# A minibinder against a DUF1488 family protein

The target was a DUF1488 family protein from the Rhizobium/Agrobacterium group.

Target sequence: MMSHDFEIQLCEPAPFLYFENGQMAVTDGASVWLVIVTCEAMKATARPPEMSLRRLVRFVEYYRDLAAAAIRRGEDVDGKVWVTEATVLSSPPSSEVHKELISSGRRPPSGIPQEPADASHGA

Starting binder: RREPRRRMRRMERILRVIRDEFMRFLREKGVSEEDAQDQLEQFLRYAFLYFMGGPPIEDLERSAEYVAREQGIVTPDSIDWFLRRLRELDAAE

The two are predicted to dock like this:
């Protein structure tokens, strides 16, 4: 029984690094979450492996979408949601990867079968 | 369990107050408008981490001091003022 209000958007503050992990914020207009993007997630997002503010910012919409999917699956804990290496490797690659013509420019197959957890009613 | 809406409302109230106060503090210190806005954006990130239950405030203080030395855009007084005021506003809840 979901209404029209589950679109997850970026919100302030702008993405930043805190030590080795990326931090970013998303909201559905009523609540806010801290999204923690691990160093390993950033390295797995595209070639070459890189952990940097530049990578975090370039792929910020990709990480927003991964976080939104995790929130819909109820994987957030205490207002926080993690985007880890496993999250990235189990998900379709970012469209930003295609813009850089990585290796083939093709959509690479996932290393693990993807099981999209479509928006189901929460637990 | 917990309501993210409650956390968002609380954070929004405090950020509204501290934004105005910090800008006034920086102007009184003679910081240019551009530099003051840059400092505000940096410290709002730390406020966000604080409210979201991230690192302990002592770690935020060390991180802010490190960034200030790297970027040269903040003073020790600004860091001390902001973190003290943040804790005061949070405790008033």
């Amino acid at each position: 029984m979901m209404s029209h209000d589950f679109e997850i958007q970026l919100c302030e503050p702008a993405p930043f690094l805190y030590f080795e992990n990326g931090q970013m914020a998303v909201t559905d207009g009523a609540s806010v979450w801290l999204v923690i993007v691990t160093c390993e997630a950033m390295k797995a997002t595209a070639r070459p492996p890189e952990m940097s503010l530049r990578r975090l910012v370039r792929f910020v919409e990709y990480y927003r979408d991964l976080a939104a999917a995790a929130i819909r699956r109820g994987e957030d804990v205490d207002g926080k949601v993690w985007v880890t290496e496993a999250t990235v490797l189990s998900s379709p690659p970012s469209s930003e990867v295609h813009k850089e013509l990585i290796s083939s420019g093709r959509r690479p197959p996932s290393g693990i079968p993807q099981e999209p957890a479509d928006a189901s009613h929460g637990a | 369990r917990r309501e993210p809406r409650r956390r968002m409302r609380r954070m929004e109230r405090i950020l509204r107050v501290i934004r105005d106060e910090f800008m006034r503090f920086l102007r009184e210190k003679g910081v240019s408008e551009e530099d003051a806005q840059d400092q505000l954006e940096q410290f709002l990130r730390y406020a966000f981490l604080y409210f979201m239950g991230g690192p302990p405030i002592e770690d935020l203080e060390r991180s802010a001091e490190y960034v200030a030395r790297e970027q040269g855009i903040v003073t020790p007084d600004s860091i001390d003022w902001f973190l003290r005021r943040l804790r005061e506003l949070d405790a008033a809840e």

All structures and changes in binding described here were computed, not measured.

## Round 1: p.Pro4Trp

Upon p.Pro4Trp, the complex was predicted to form far less readily than with the starting design, which remained the incumbent. Pro4, in the binder's first helix, had rested against target Ser31, whereas the tryptophan variant could not be placed reliably. The large, rigid indole may have been too much for the space beside that target loop.

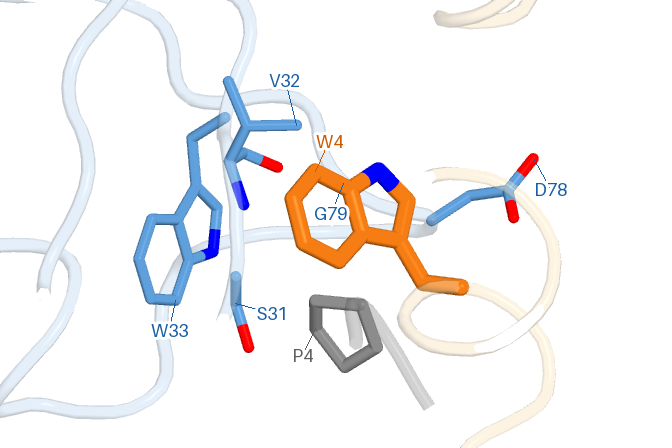
The p.Pro4Trp variant is laid onto the earlier pose, with the old side chain gray, the new one orange, and target Ser31, Val32, Trp33, Asp78 and Gly79 blue. These views use one predicted model apiece and draw its polar contacts as dashes; some don't hold up in repeat predictions, and the text doesn't count them.

## Round 2: p.Arg7Ala

Once p.Arg7Ala was introduced, predicted binding became far weaker, and the incumbent stood. Binder Arg7, also in helix 1, had hydrogen-bonded to the backbone of target Asp78. Alanine has neither the reach nor a side-chain donor for that bond, which may explain why no dependable binding mode emerged.

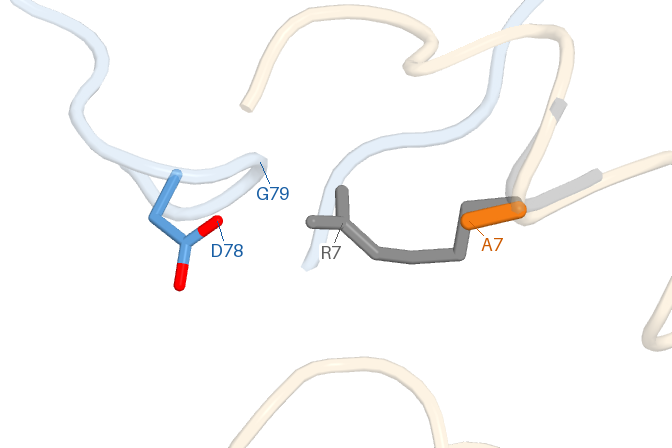
The p.Arg7Ala variant is overlaid on the earlier pose beside target Asp78 and Gly79.

## Round 3: p.Arg7Gln

The binder bearing p.Arg7Gln was expected to stick to the target worse than the incumbent, and its placement was uncertain. Glutamine can donate a hydrogen bond, which perhaps made it less costly than alanine, but it is shorter than arginine and uncharged. Both substitutions suggested that length or positive charge mattered near target Asp78, and Arg7 stayed.

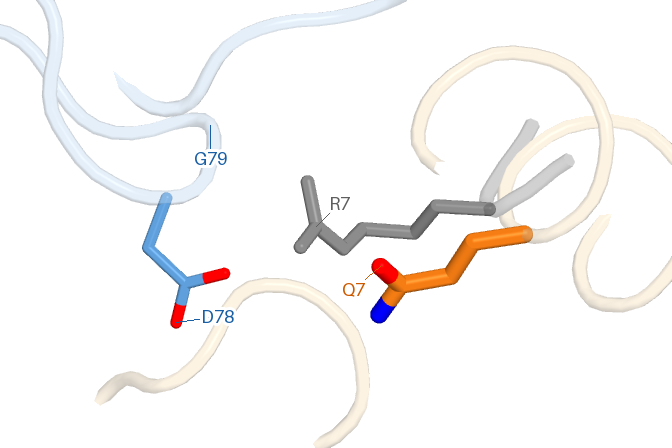
The p.Arg7Gln variant is overlaid on the earlier pose beside target Asp78 and Gly79.

## Round 4: p.Pro4Gln

Relative to the incumbent, p.Pro4Gln was predicted to bind better, and it was carried forward. Glutamine preserved proline's contact with target Ser31 and also reached Gly79, on another target loop. A slender, flexible, polar side chain apparently suited this gap, where loop backbones can offer hydrogen-bonding partners.

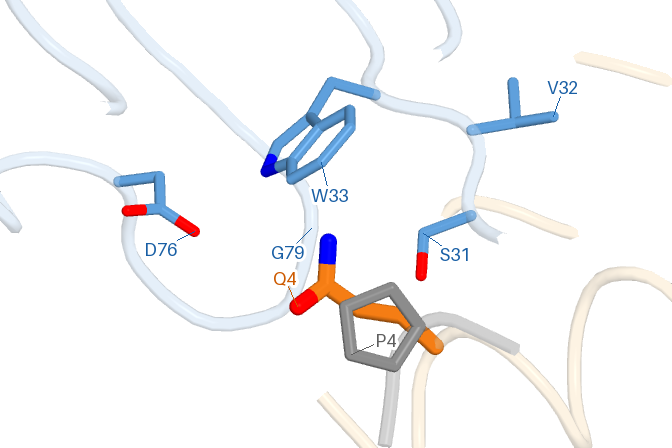
The p.Pro4Gln site is shown with target Ser31, Val32, Trp33, Asp76 and Gly79.

## Round 5: p.Phe48Ala

With p.Phe48Ala, the modelled complex formed less readily, so the Gln4 design remained the incumbent. Phe48, in binder helix 2, had lain against a hydrophobic patch made of target Pro13, Ala25, Val32 and Leu34. Alanine made no lasting contact, and the binder adopted a different pose, suggesting that the ring had helped to position it.

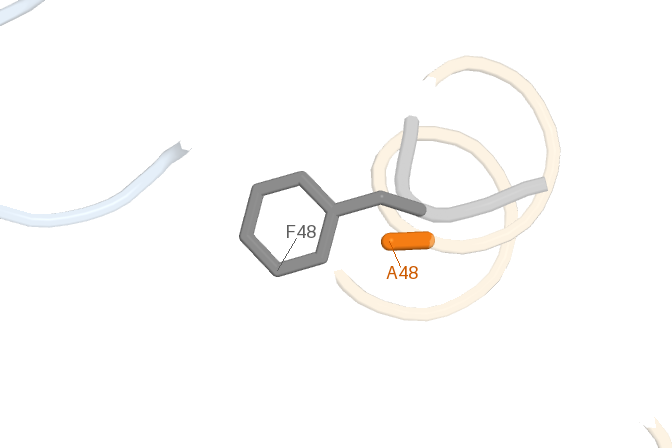
The p.Phe48Ala site is shown with the old binder laid onto the new pose and no target residue near enough to draw.

## Round 6: p.Glu41Ile

Introducing p.Glu41Ile made the design a weaker binder in the prediction, and the mutation was dropped. Neither glutamate nor isoleucine at this helix 2 position touched the target consistently, so the contacts did not explain the loss.

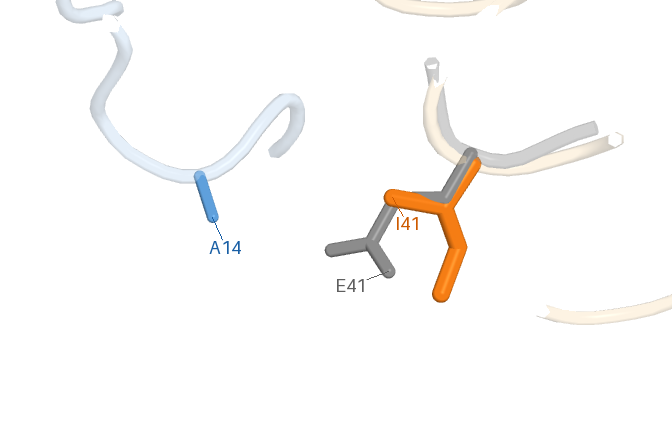
The p.Glu41Ile site is shown with target Ala14.

## Round 7: p.Leu49Phe

The binder carrying p.Leu49Phe was predicted to hold the target far less well than the incumbent. Leu49, in binder helix 2, had nestled among target strand residues Phe16, Tyr18, Gln23 and Leu34, but the phenylalanine variant had no trustworthy pose. Both side chains are hydrophobic, so the likely difficulty was fitting a larger, flat ring into a site that suited a branched chain. Leu49 was retained.

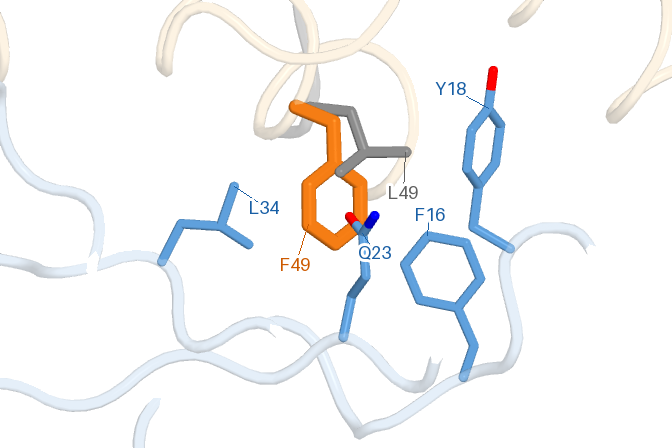
The p.Leu49Phe site is shown with target Phe16, Tyr18, Gln23 and Leu34.

## Round 8: p.Phe48Leu

Compared with the incumbent, p.Phe48Leu was computed to bind far worse and was set aside. Binder Phe48 had covered the target patch around Pro13 and Val32, whereas leucine left the binding mode unresolved. The losses with both alanine and leucine pointed to a need for the aromatic ring. The contacts did not show why leucine, the more conservative replacement, cost more.

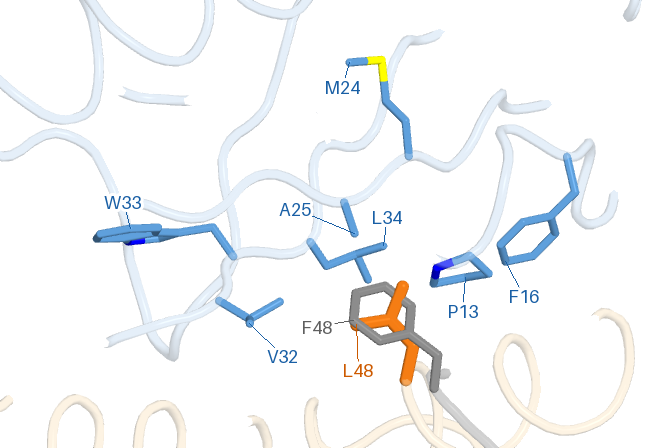
The p.Phe48Leu site is shown with target residues including Pro13, Phe16, Ala25, Val32 and Leu34.

## Round 9: p.Gln4Val

Upon p.Gln4Val, the complex was expected to form less readily, and the incumbent was unchanged. Where binder Gln4 had lain against target Ser31 and Gly79, valine only grazed Val32, Asp78 and Gly79 in a shifted pose. Its short, branched, nonpolar side chain probably could not span the loops as glutamine had.

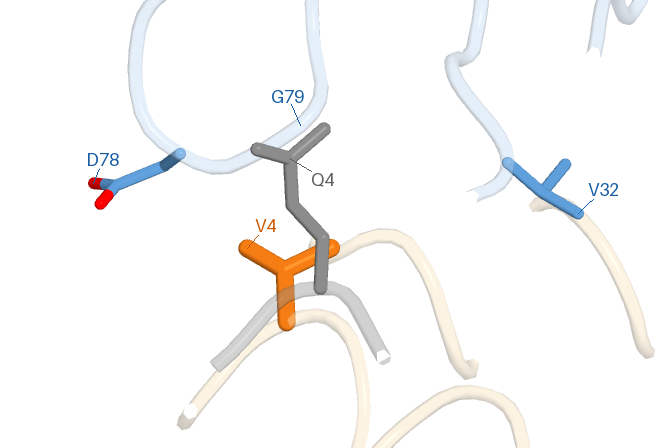
The p.Gln4Val site is shown with target Val32, Asp78 and Gly79, the old binder laid onto the new pose.

## Round 10: p.Gln4Phe

Once p.Gln4Phe was in place, modelled binding weakened, so Gln4 was again kept. Its contacts with target Ser31 and Gly79 gave way to an uncertain placement of the binder. Taken with proline, tryptophan and valine, this suggested that the position rewarded flexible, polar reach more than hydrophobic bulk.

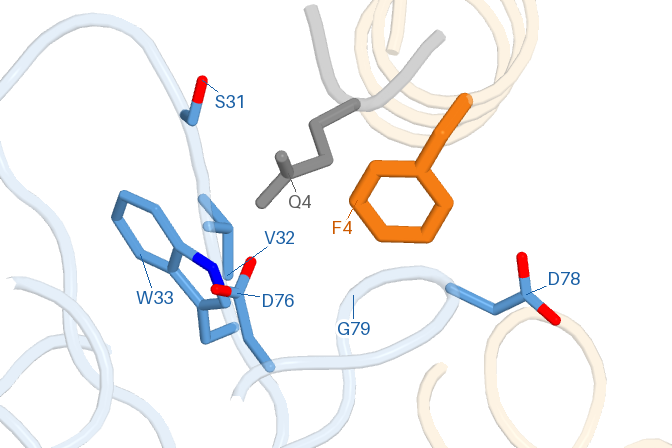
The p.Gln4Phe site is shown with target residues including Ser31, Val32, Trp33 and Gly79.

## Round 11: p.Leu60Pro

The binder bearing p.Leu60Pro was predicted to stick about as well as the incumbent, which it did not replace. Leu60, in binder helix 3, had leaned on target Tyr18. Proline gave up that contact, and binder Met52 lost a backbone hydrogen bond to target Lys80. Meanwhile, binder Tyr66 gained contact with target Tyr18 and Phe19 and hydrogen-bonded to the Phe19 backbone. These gains may have offset the losses, despite proline's tendency to disturb helices.

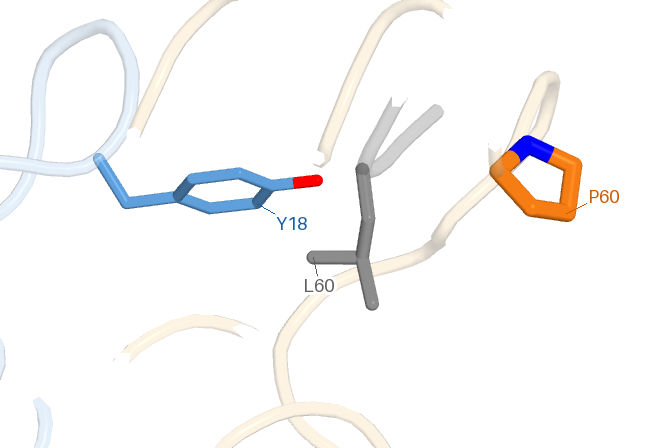
The p.Leu60Pro site is shown with target Tyr18.

## Round 12: p.Leu60Phe

Relative to the incumbent, p.Leu60Phe was expected to bind worse, and Leu60 stayed. Aromatic rings can stack, but this phenylalanine merely brushed target Tyr18, against which leucine had packed. Since proline had lost that contact without a net penalty, poorer packing alone was an incomplete explanation. The ring may have added awkward bulk without compensating contacts elsewhere.

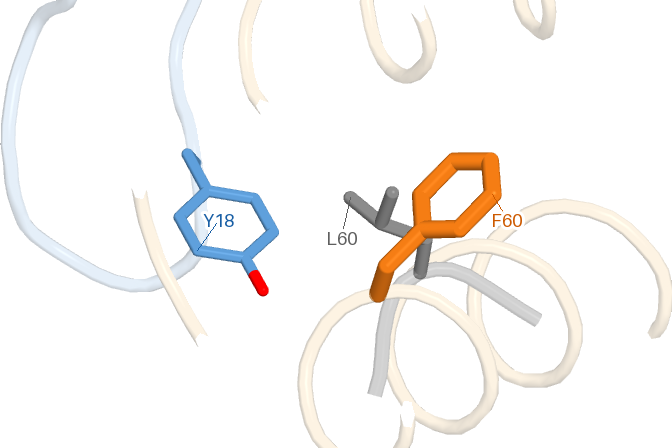
The p.Leu60Phe site is shown with target Tyr18.

## Round 13: p.Ser63Gln

After p.Ser63Gln, the modelled complex formed about as readily as before, and the mutation was not kept. Ser63, in binder helix 3, had only skimmed target Tyr18 in the incumbent, while the longer glutamine settled against it. The cost of ordering a flexible side chain perhaps cancelled the benefit of closer contact.

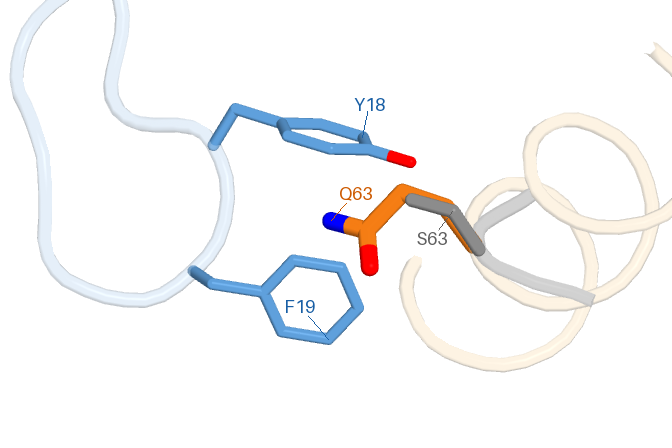
The p.Ser63Gln site is shown with target Tyr18 and Phe19, the old binder laid onto the new pose.

## Round 14: p.Arg45Gly

Once p.Arg45Gly was introduced, the design became a far tighter binder in the prediction and took over as the incumbent, with Gln4 retained. Arg45, in binder helix 2, had rested on target Phe16, whereas glycine made only glancing contact with Pro13 and Phe16.

The pose shifted, however. Binder Glu41 now met target Ala14, and binder Gln42 lay against target Phe16 and hydrogen-bonded to the backbone of Leu17. In exchange, binder Phe48, Leu49 and Met52 lost their respective contacts with target Ala25, Gln23 and Trp33. Glycine usually destabilizes a helix, but removing a long, charged side chain from this nonpolar surface plausibly let the neighboring residues seat better.

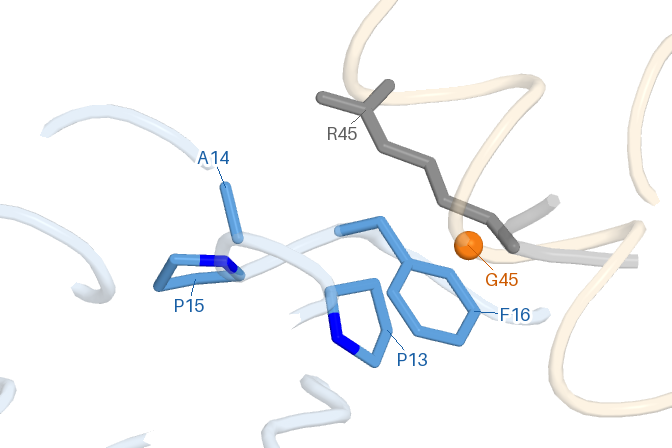
The p.Arg45Gly site is shown with target Pro13, Ala14, Pro15 and Phe16.

## Round 15: p.Leu44Phe

The binder with p.Leu44Phe was computed to hold the target about as well as the incumbent, so Leu44 remained. At this helix 2 position, leucine and phenylalanine alike scarcely reached target Pro13. The site seemed too peripheral for extra hydrophobic surface to matter.

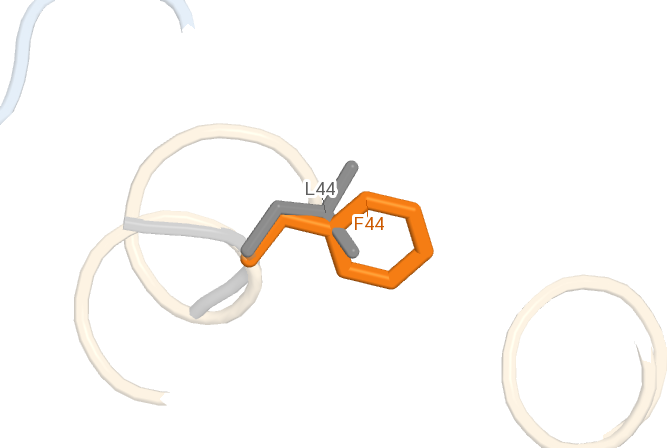
The p.Leu44Phe site is shown with no target residue near enough to draw.

## Round 16: p.Gly53Phe

Against the incumbent, p.Gly53Phe was predicted to bind better, and it was carried forward. Gly53, in binder helix 2, had made no persistent contact, while phenylalanine reached target Leu34, Gly79 and Lys80. A ring can bury surface against a leucine, an exposed backbone and the aliphatic stem of a lysine. That gain apparently outweighed the packing lost between binder Gln42 and target Leu17, and between binder Pro55 and target Tyr18.

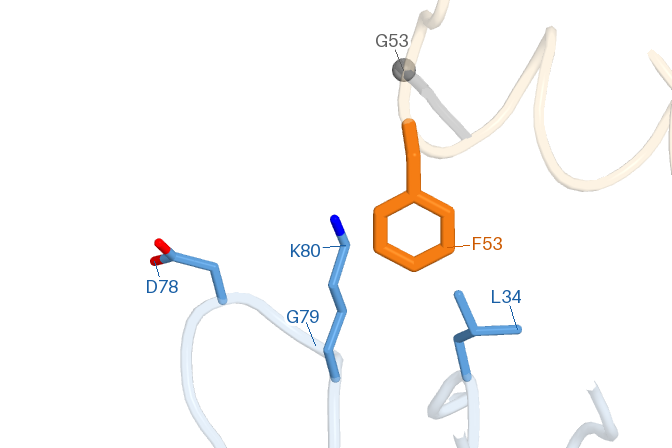
The p.Gly53Phe site is shown with target Leu34, Asp78, Gly79 and Lys80.

## The design with p.Pro4Gln, p.Arg45Gly and p.Gly53Phe

The best design of the series combined these three mutations. It was predicted to bind far better than the starting design, with a confidently modelled interface.

Its sequence: RREQRRRMRRMERILRVIRDEFMRFLREKGVSEEDAQDQLEQFLGYAFLYFMFGPPIEDLERSAEYVAREQGIVTPDSIDWFLRRLRELDAAE

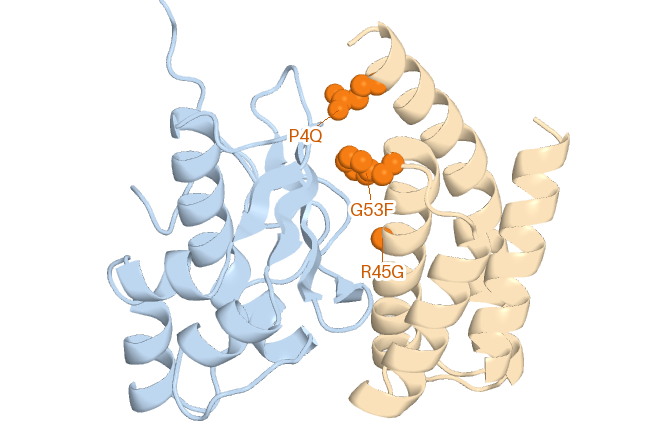
The whole complex is shown with the target pale blue, the binder pale orange, and the side chains that differ from the start as orange spheres.

## What this target wants from a binder

The predictions favored a hydrophobic face on binder helix 2, with Phe48 on target Pro13 and Val32, Leu49 among Phe16, Tyr18 and Leu34, and Phe53 against Leu34, Gly79 and Lys80. Shape appeared to matter, with rings preferred at 48 and 53 and leucine at 49. Glycine at 45 seemed to let binder Glu41 and Gln42 approach, and both Gln42 and Tyr46 hydrogen-bonded to the backbone of target Leu17.

In helix 1, the predictions favored a flexible, polar glutamine at 4, which in the best design hydrogen-bonded to the backbone of target Val32. Arginine was preferred at 7 when tested, although it was not among that design's main contacts.

Binder helix 3 extended the interface, with Arg62, Ser63, Tyr66 and Val67 along target Leu17 to Glu20. Binder Gln71 met target Leu17 and Ser52 and hydrogen-bonded to the Met51 backbone, while binder Ile73, in a loop, touched target Leu53. Most of these positions went untested, and the changes at 60 and 63 brought no predicted gain.

The predictions argued against aromatics or valine at binder position 4, shortening Arg7, isoleucine at 41, arginine at 45, smaller aliphatic residues at 48, and phenylalanine at 49 or 60. Added aromatic bulk improved modelled binding only at 53, where it replaced a glycine within reach of the target.